Scientist: The target is a PPOX class F420-dependent oxidoreductase from Actinomycetes.

Its sequence is: METFEHLRRAKTVLLSTRRRDGSTVDTPVNLAVGEDGVGYFRTWSTSGKARRLRNFPGVRVAPCSFTGRPQGSDQPAVASLLSGPDIELARRLLARRFPVLHGRLVPLVHRLMRYDTVHYRLRPAAEPTPWQG

The starting minibinder is: DDDEEEEEEDDEEYQKRMKKMLKYIEKKLKRRLKKVKKKDKKEAKRVKKFLKAVREWKEMLDKHPDVA

A model of the two together, with the target as the first chain:
């Protein structure tokens, strides 16, 4: 089983999500890697990345600086929206990895500003079939 | 496509609102740091950690409007 162990120490990863026209948008996210080697991240519910993930859950991910500069090779992955108890797992892992930012600051600010948060599981995927055309 | 414009408008609004809030929080944390800096080393260290996180979030938002 492939894992994101090599991303465990990265504070941010660059997530490349797809638009309907096939173009991609690169956004940094904070990723927490669980004991199973699976990644977890979150964003506010109507963010551009959340909208794109509703349409196309296949993404690419690479380690990056906190400002989004790539620091390694990208790889394919699938982002799955979480529900129920899996949300609580993601919250705990994010808070453990980022105790100030995700443990206190993001929840407080999103609550004050009335932003809802959605959580995702990120798993490695096989490289897609090459484009014909 | 109209979807692309709506995505960018929502992200830009988030960026604006969040930067204002984070700037306000940063000001409050700076004032608190001045009050406790020489009086309570543990609290000063806590406040510095929050300041660092606020500043990092603000810098990420400047580059990528939909961060966090």
């Amino acid at each position: 089983m492939e894992t994101f162990e090599h991303l465990r120490r990265a504070k941010t990863v660059l997530l490349s999500t797809r638009r309907r026209d096939g173009s991609t948008v690169d956004t940094p996210v904070n990723l927490a890697v669980g004991e199973d080697g699976v990644g977890y991240f979150r964003t506010w519910s109507t963010s551009g990345k959340a909208r794109r993930l509703r349409n196309f859950p296949g993404v690419r991910v690479a380690p990056c600086s906190f400002t989004g500069r790539p620091q390694g090779s990208d790889q394919p992955a699938v982002a799955s929206l979480l529900s129920g108890p899996d949300i609580e797992l993601a919250r705990r892992l994010l808070a453990r990895r980022f105790p100030v930012l995700h443990g206190r600051l993001v929840p407080l600010v999103h609550r004050l500003m009335r932003y809802d948060t959605v959580h995702y599981r990120l798993r490695p995927a096989a490289e897609p079939t090459p484009w014909q055309g | 496509d109209d979807d692309e414009e709506e995505e960018e408008e929502d992200d830009e609004e988030y960026q604006k609102r969040m930067k204002k809030m984070l700037k306000y929080i940063e000001k409050k944390l700076k004032r608190r740091l001045k009050k406790v800096k020489k009086k309570d080393k543990k609290e000063a260290k806590r406040v510095k950690k929050f300041l660092k996180a606020v500043r990092e979030w603000k810098e990420m938002l400047d580059k990528h409007p939909d961060v966090a």

Colleague: All the structures and binding outcomes here are computer predictions, not measurements.

Scientist: What do the binder mutations D3W, E7D and E59M do?

Colleague: They are predicted to be harmless, but bring no gain, so the start remains the working design. W3 trades a salt bridge with target R20 for packing against R20, R51 and R52. D7 stays against target G48 and moves its salt bridge from R52 to R51, while M59 keeps target F66 but loses T67. A shorter acid at position 7 seems able to serve this arginine-rich patch.

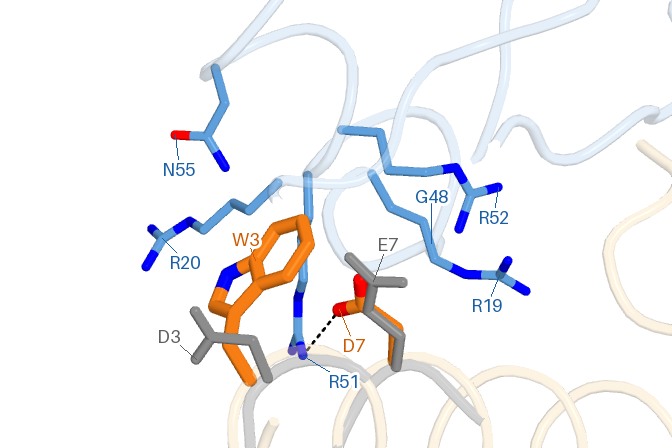
E7D and D3W near target R20, G48, R51 and R52, with old side chains gray, new ones orange and target residues blue. Throughout, dashed lines are the polar contacts of just the one model drawn; the text follows the consensus of the predictions, so the two can differ.

Scientist: And E7D with L22G and D66T?

Colleague: That step is predicted to be very harmful and is discarded. D7 still pairs with target arginines, but T66 loses the aspartate's salt bridges to target K49 and R52 and its packing on T27. G22 gives up a glancing contact with target V109, and glycine may loosen the first helix. Since E7D is tolerated earlier, the other mutations are likelier causes.

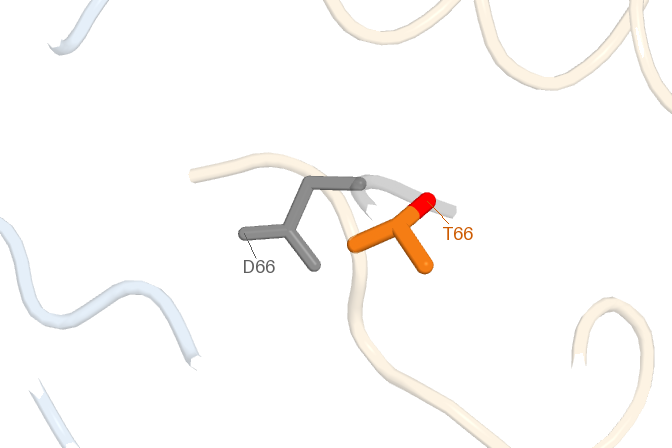
D66T, with the old binder overlaid on the new pose.

Scientist: What about D11A and R17K?

Colleague: The prediction is that they are harmful, so neither stays. A11 cannot make the aspartate's hydrogen bond to the backbone of target G48. Binder R17 packs against and hydrogen-bonds to target M113 and Y115, whereas lysine only grazes them. Its charge may not replace arginine's broad guanidinium group, though either mutation could be responsible.

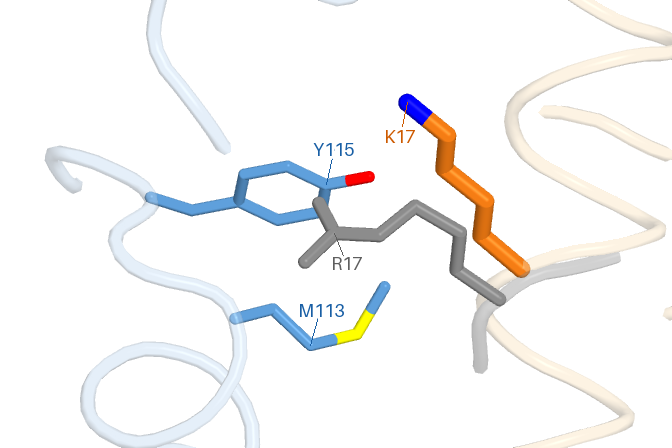
R17K beside target M113 and Y115.

Scientist: How do E4Y and K63E fare?

Colleague: They come out as harmless in the prediction, leaving the working design unchanged. Y4 keeps the packing on target R19 and replaces a like-charge approach to D21 with hydrogen bonds. Position 63 rests on target T67 with either charge. The contacts don't explain why the new bonds bring no gain.

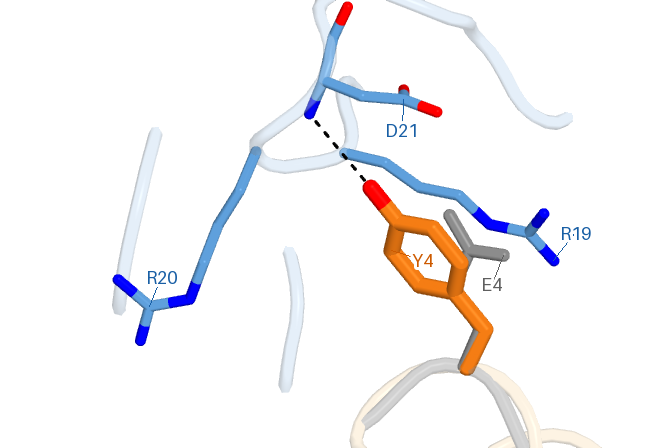
E4Y beside target R19, R20 and D21.

Scientist: What happens with D10I and A53K?

Colleague: This pair is predicted to be harmless, and is not adopted. I10 exchanges a salt bridge with target R51 for packing on W44. K53 still touches target V100 but brings a positive charge near target K11, and binder A68 loses its backbone hydrogen bond to target H110. Gains and losses may cancel.

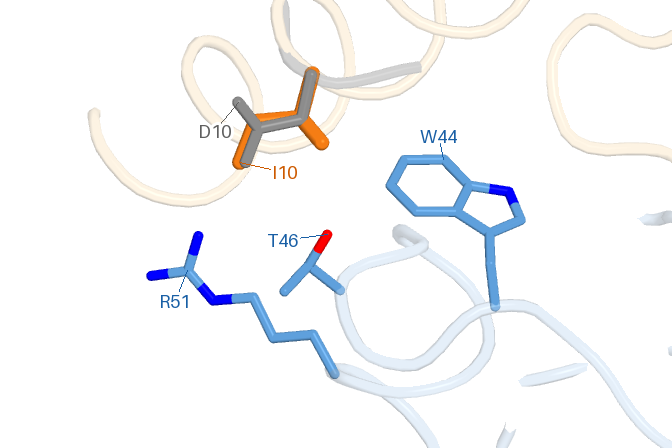
D10I among target W44, T46 and R51.

Scientist: And E6W, W57M and A68L?

Colleague: Together they are predicted to be harmful and are dropped. W6 loses the salt bridge to target R51. Binder W57 spreads across target L101, L105, V106 and V109, while the slimmer methionine reaches only L101 and L105. L68 swaps its backbone bond to target H110 for bonds to T43 and W44 and touches V106, apparently without offsetting the losses.

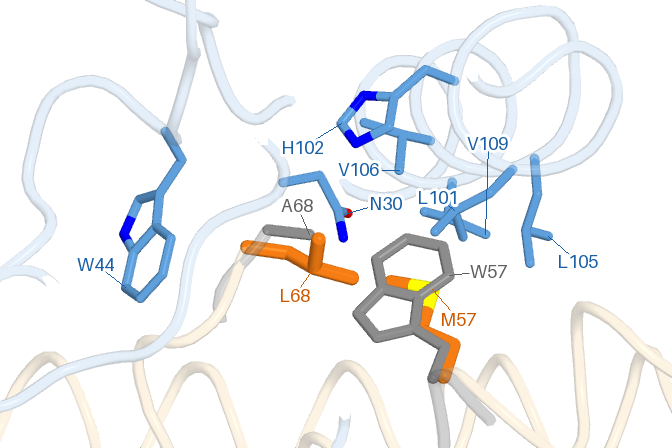
A68L and W57M near target W44, L101, L105, V106 and V109.

Scientist: What do E7H and D11E give?

Colleague: A very harmful change, by the prediction, so they are set aside. H7 loses both the packing on target G48 and the salt bridge to R52, and E11 loses the bond to G48's backbone. Binder D3 and E4 also let go of target R20 and R19, suggesting that the original acids help seat this end of the helix.

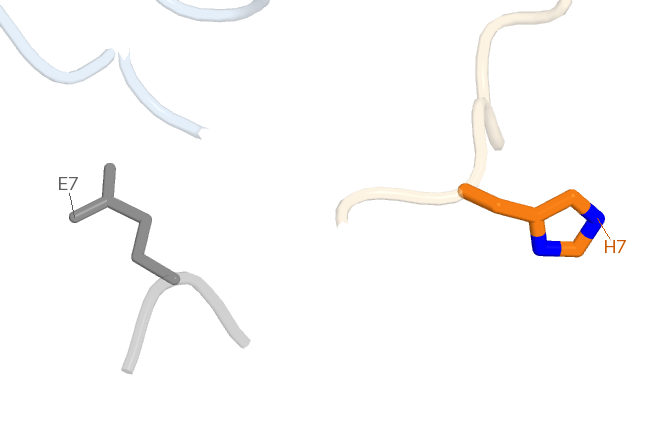
E7H, with the old binder superimposed on the new pose.

Scientist: How about E8Q with D66E?

Colleague: These are predicted to be harmless, though not carried forward. Q8 loses the salt bridge to target R19. E66 preserves those to target K49 and R52 and adds hydrogen bonds to the backbone of G48 and K49. Charge may matter more than length at position 66.

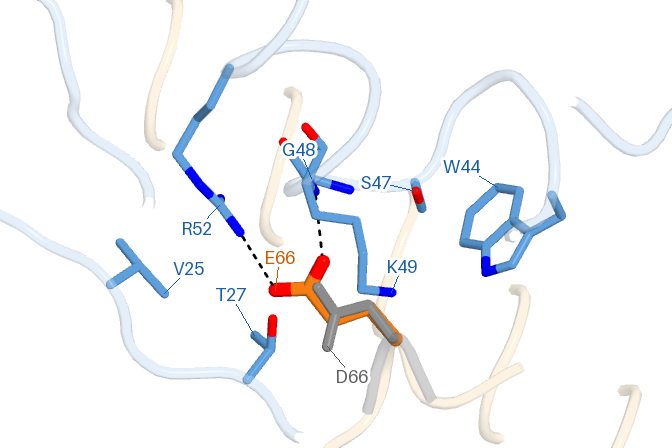
D66E near target T27, G48, K49 and R52.

Scientist: And E8H with the binder's K49R?

Colleague: Harmless is the prediction, and the working design stands. Binder position 49 only brushes target V100 as either lysine or arginine. H8 gives up the salt bridge to target R19, which again looks dispensable.

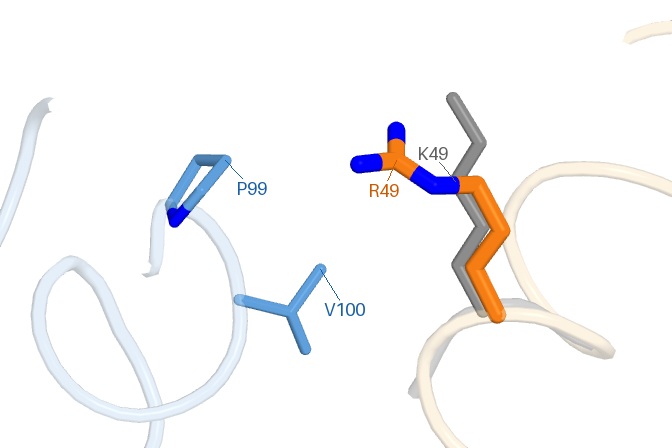
Binder K49R beside target P99 and V100.

Scientist: What comes of E7W and A53Y?

Colleague: They are predicted to be severely harmful and are rejected. Originally E7 meets target G48 and R52, and A53 sits against target V100. The mutant cannot be placed reliably, so its contacts are unknown. Lost charge or excess bulk is only a guess.

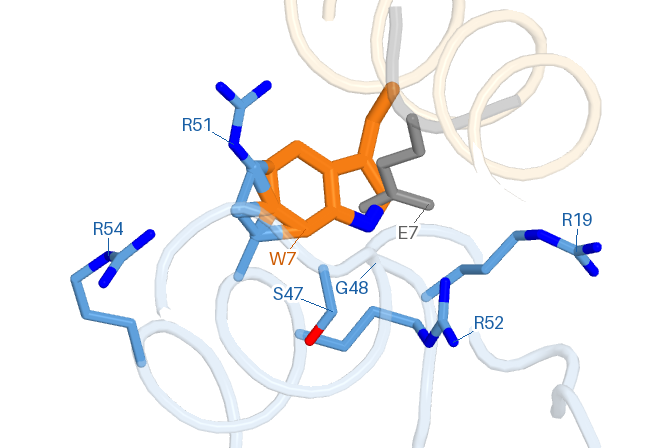
E7W with target R19, G48, R51 and R52.

Scientist: What about E8A, D11P and E13D?

Colleague: This step is predicted to be very harmful and goes no further. P11 loses the bond to target G48, D13 loses a light touch on Y115, and A8 moves from R19 to R51. Binder E9 now meets target T46 and Y115. Proline, lacking a backbone amide hydrogen, probably distorts the helix and shifts this stretch.

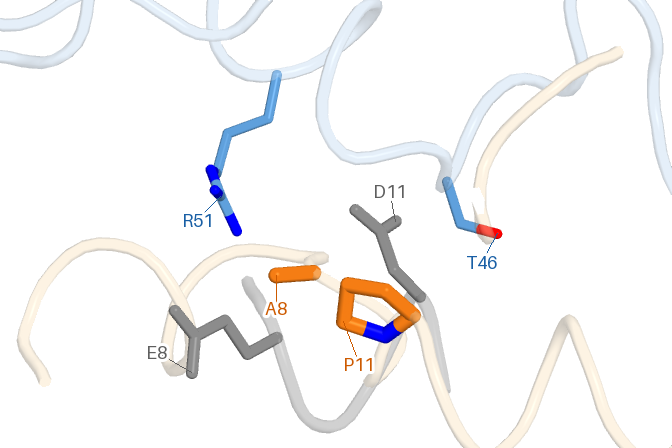
E8A and D11P near target T46 and R51, with the old binder overlaid on the new pose.

Scientist: And D3E with W57M?

Colleague: The pair is predicted to be harmful, so the start is still the working design. E3 retains the salt bridge to target R20, but M57 keeps only L105 from tryptophan's hydrophobic patch. That reduced coverage is the likelier cause, even though binder M21 picks up target V109 and L112.

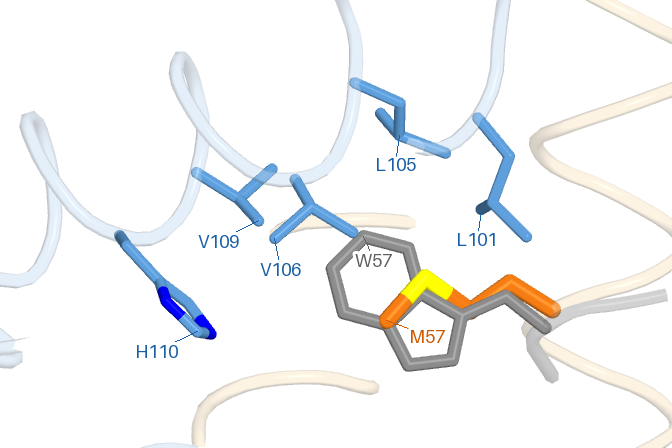
W57M facing target L101, L105, V106 and V109.

Scientist: What does D3E do with A68F?

Colleague: They are predicted to be helpful, and both enter the working design. E3 pairs with target R20 as before. Where A68 offers a backbone bond to target H110, F68 packs against N30, L101, H102 and V106 and bonds backbone to backbone with W44. Binder D66 also gains a backbone bond to W44. The ring plausibly anchors the tail, though it is not tested alone.

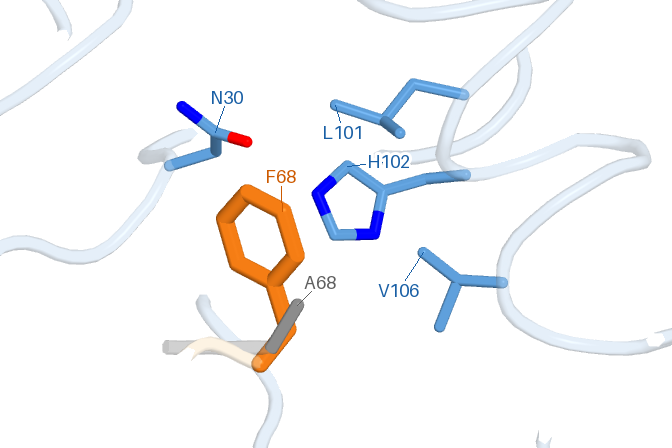
A68F among target N30, L101, H102 and V106.

Scientist: From there, what about Y14W, L22W and W57L?

Colleague: They are predicted to be highly harmful, and none stays. In the working design, Y14 lies against target W44 and Y115 and hydrogen-bonds to H110, L22 skims V109, and W57 covers the hydrophobic patch. No trustworthy pose emerges for the mutant, so contacts cannot apportion the blame.

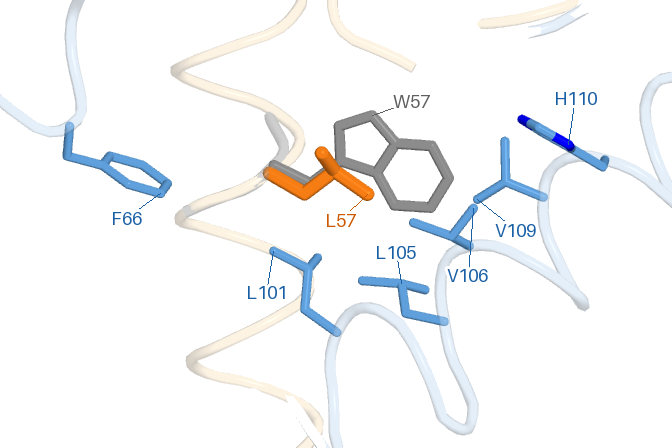
W57L with target F66, L101, L105, V106 and V109.

Scientist: How do M18A and F50W turn out?

Colleague: The prediction calls them harmless, with no advance to keep. W50 retains phenylalanine's contacts with target V100 and R104 and extends to L105 and L108. A18 keeps target M113 but loses V109 and Y115. Extra packing on one helix may balance lost packing on the other.

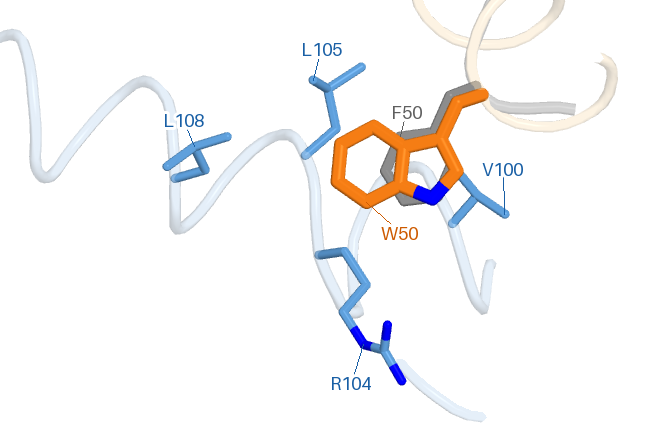
F50W beside target V100, R104, L105 and L108.

Scientist: And F50W with E4A and D10A?

Colleague: This combination is predicted to be helpful and becomes the working design. W50 again reaches target L105 and L108, now with binder M18 intact. A4 still touches target R19 without placing an acid near D21, while A10 gives up the salt bridge to R51. Broader packing and less repulsion could both contribute, as could alanine's preference for helices.

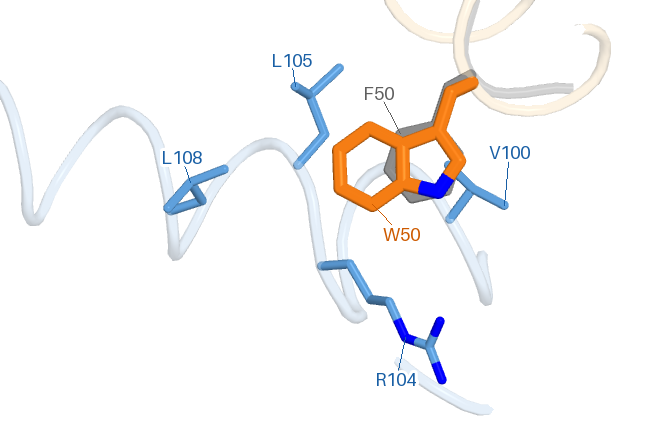
F50W facing target V100, R104, L105 and L108.

Scientist: What follows from K41E and W57M?

Colleague: They are predicted to be harmful and are left out. Position 41 has no lasting target contact either way. M57 here still touches target L101, L105, V106 and V109, so its partners alone don't explain the result. Methionine may fill the space less fully, and binder D66 loses its backbone bond to target W44, but an effect of the charge reversal cannot be excluded.

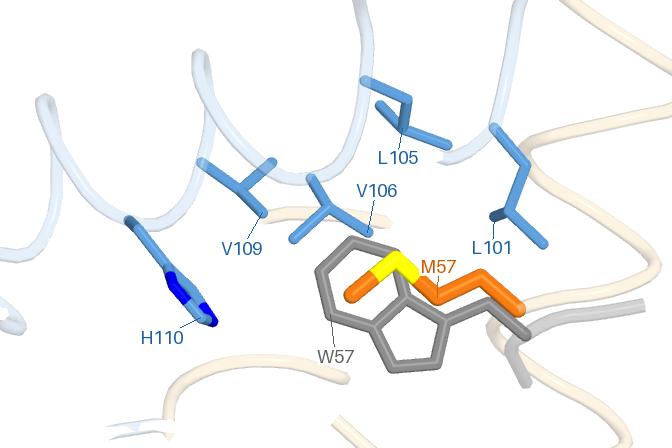
W57M near target L101, L105, V106 and V109.

Scientist: What about R17E, M21W and W57V?

Colleague: That step is predicted to be very harmful, so the working design holds. E17 still touches target M113 but loses arginine's hydrogen bonds to M113 and Y115. V57 scarcely reaches target L101 and L105. W21 adds target L112 to methionine's V109 and M113, which seems too little compensation.

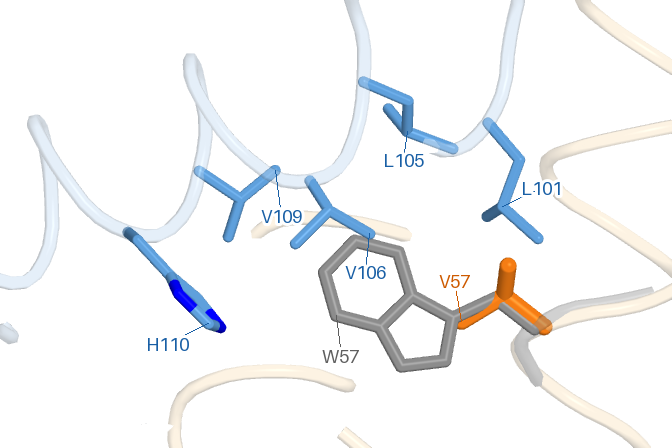
W57V opposite target L101, L105, V106 and V109.

Scientist: Which design is best overall?

Colleague: The one carrying D3E, E4A, D10A, F50W and A68F, which is predicted to bind far better than the start, with a confidently modelled interface.

Its sequence is: DDEAEEEEEADEEYQKRMKKMLKYIEKKLKRRLKKVKKKDKKEAKRVKKWLKAVREWKEMLDKHPDVF

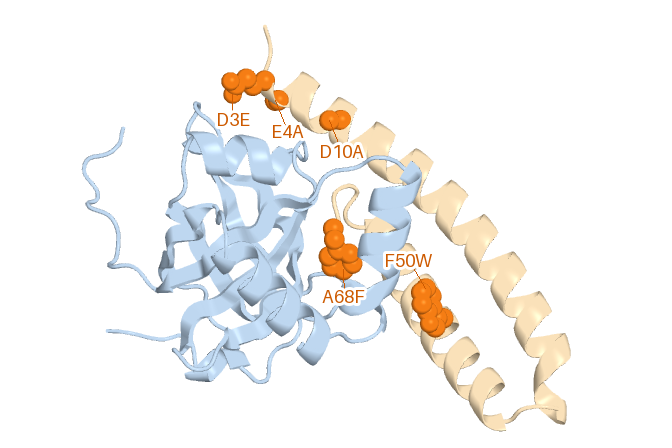
The final complex, with the target pale blue, the binder pale orange and side chains that differ from the start as orange spheres.

Scientist: So what does this target want from a binder?

Colleague: The predictions favor large aromatics against the target's hydrophobic stretch from V100 to V109: W50 and W57 on the binder's second helix, and F68 on its tail. On the first helix, they favor keeping Y14 and R17 for packing and hydrogen bonds around target H110, M113 and Y115, with M18 and M21 adding nonpolar contact. They also favor acids at binder positions 7 and 66, facing target K49, R51 and R52, and D11 bonding to the backbone of G48.

The acids at binder positions 3, 4, 8 and 10 look replaceable. The changes to avoid are shrinking W57, replacing D11 or R17, removing the charge at 7 or 66, and putting proline or glycine into the first helix. Since every step combines mutations, each of these preferences remains an inference.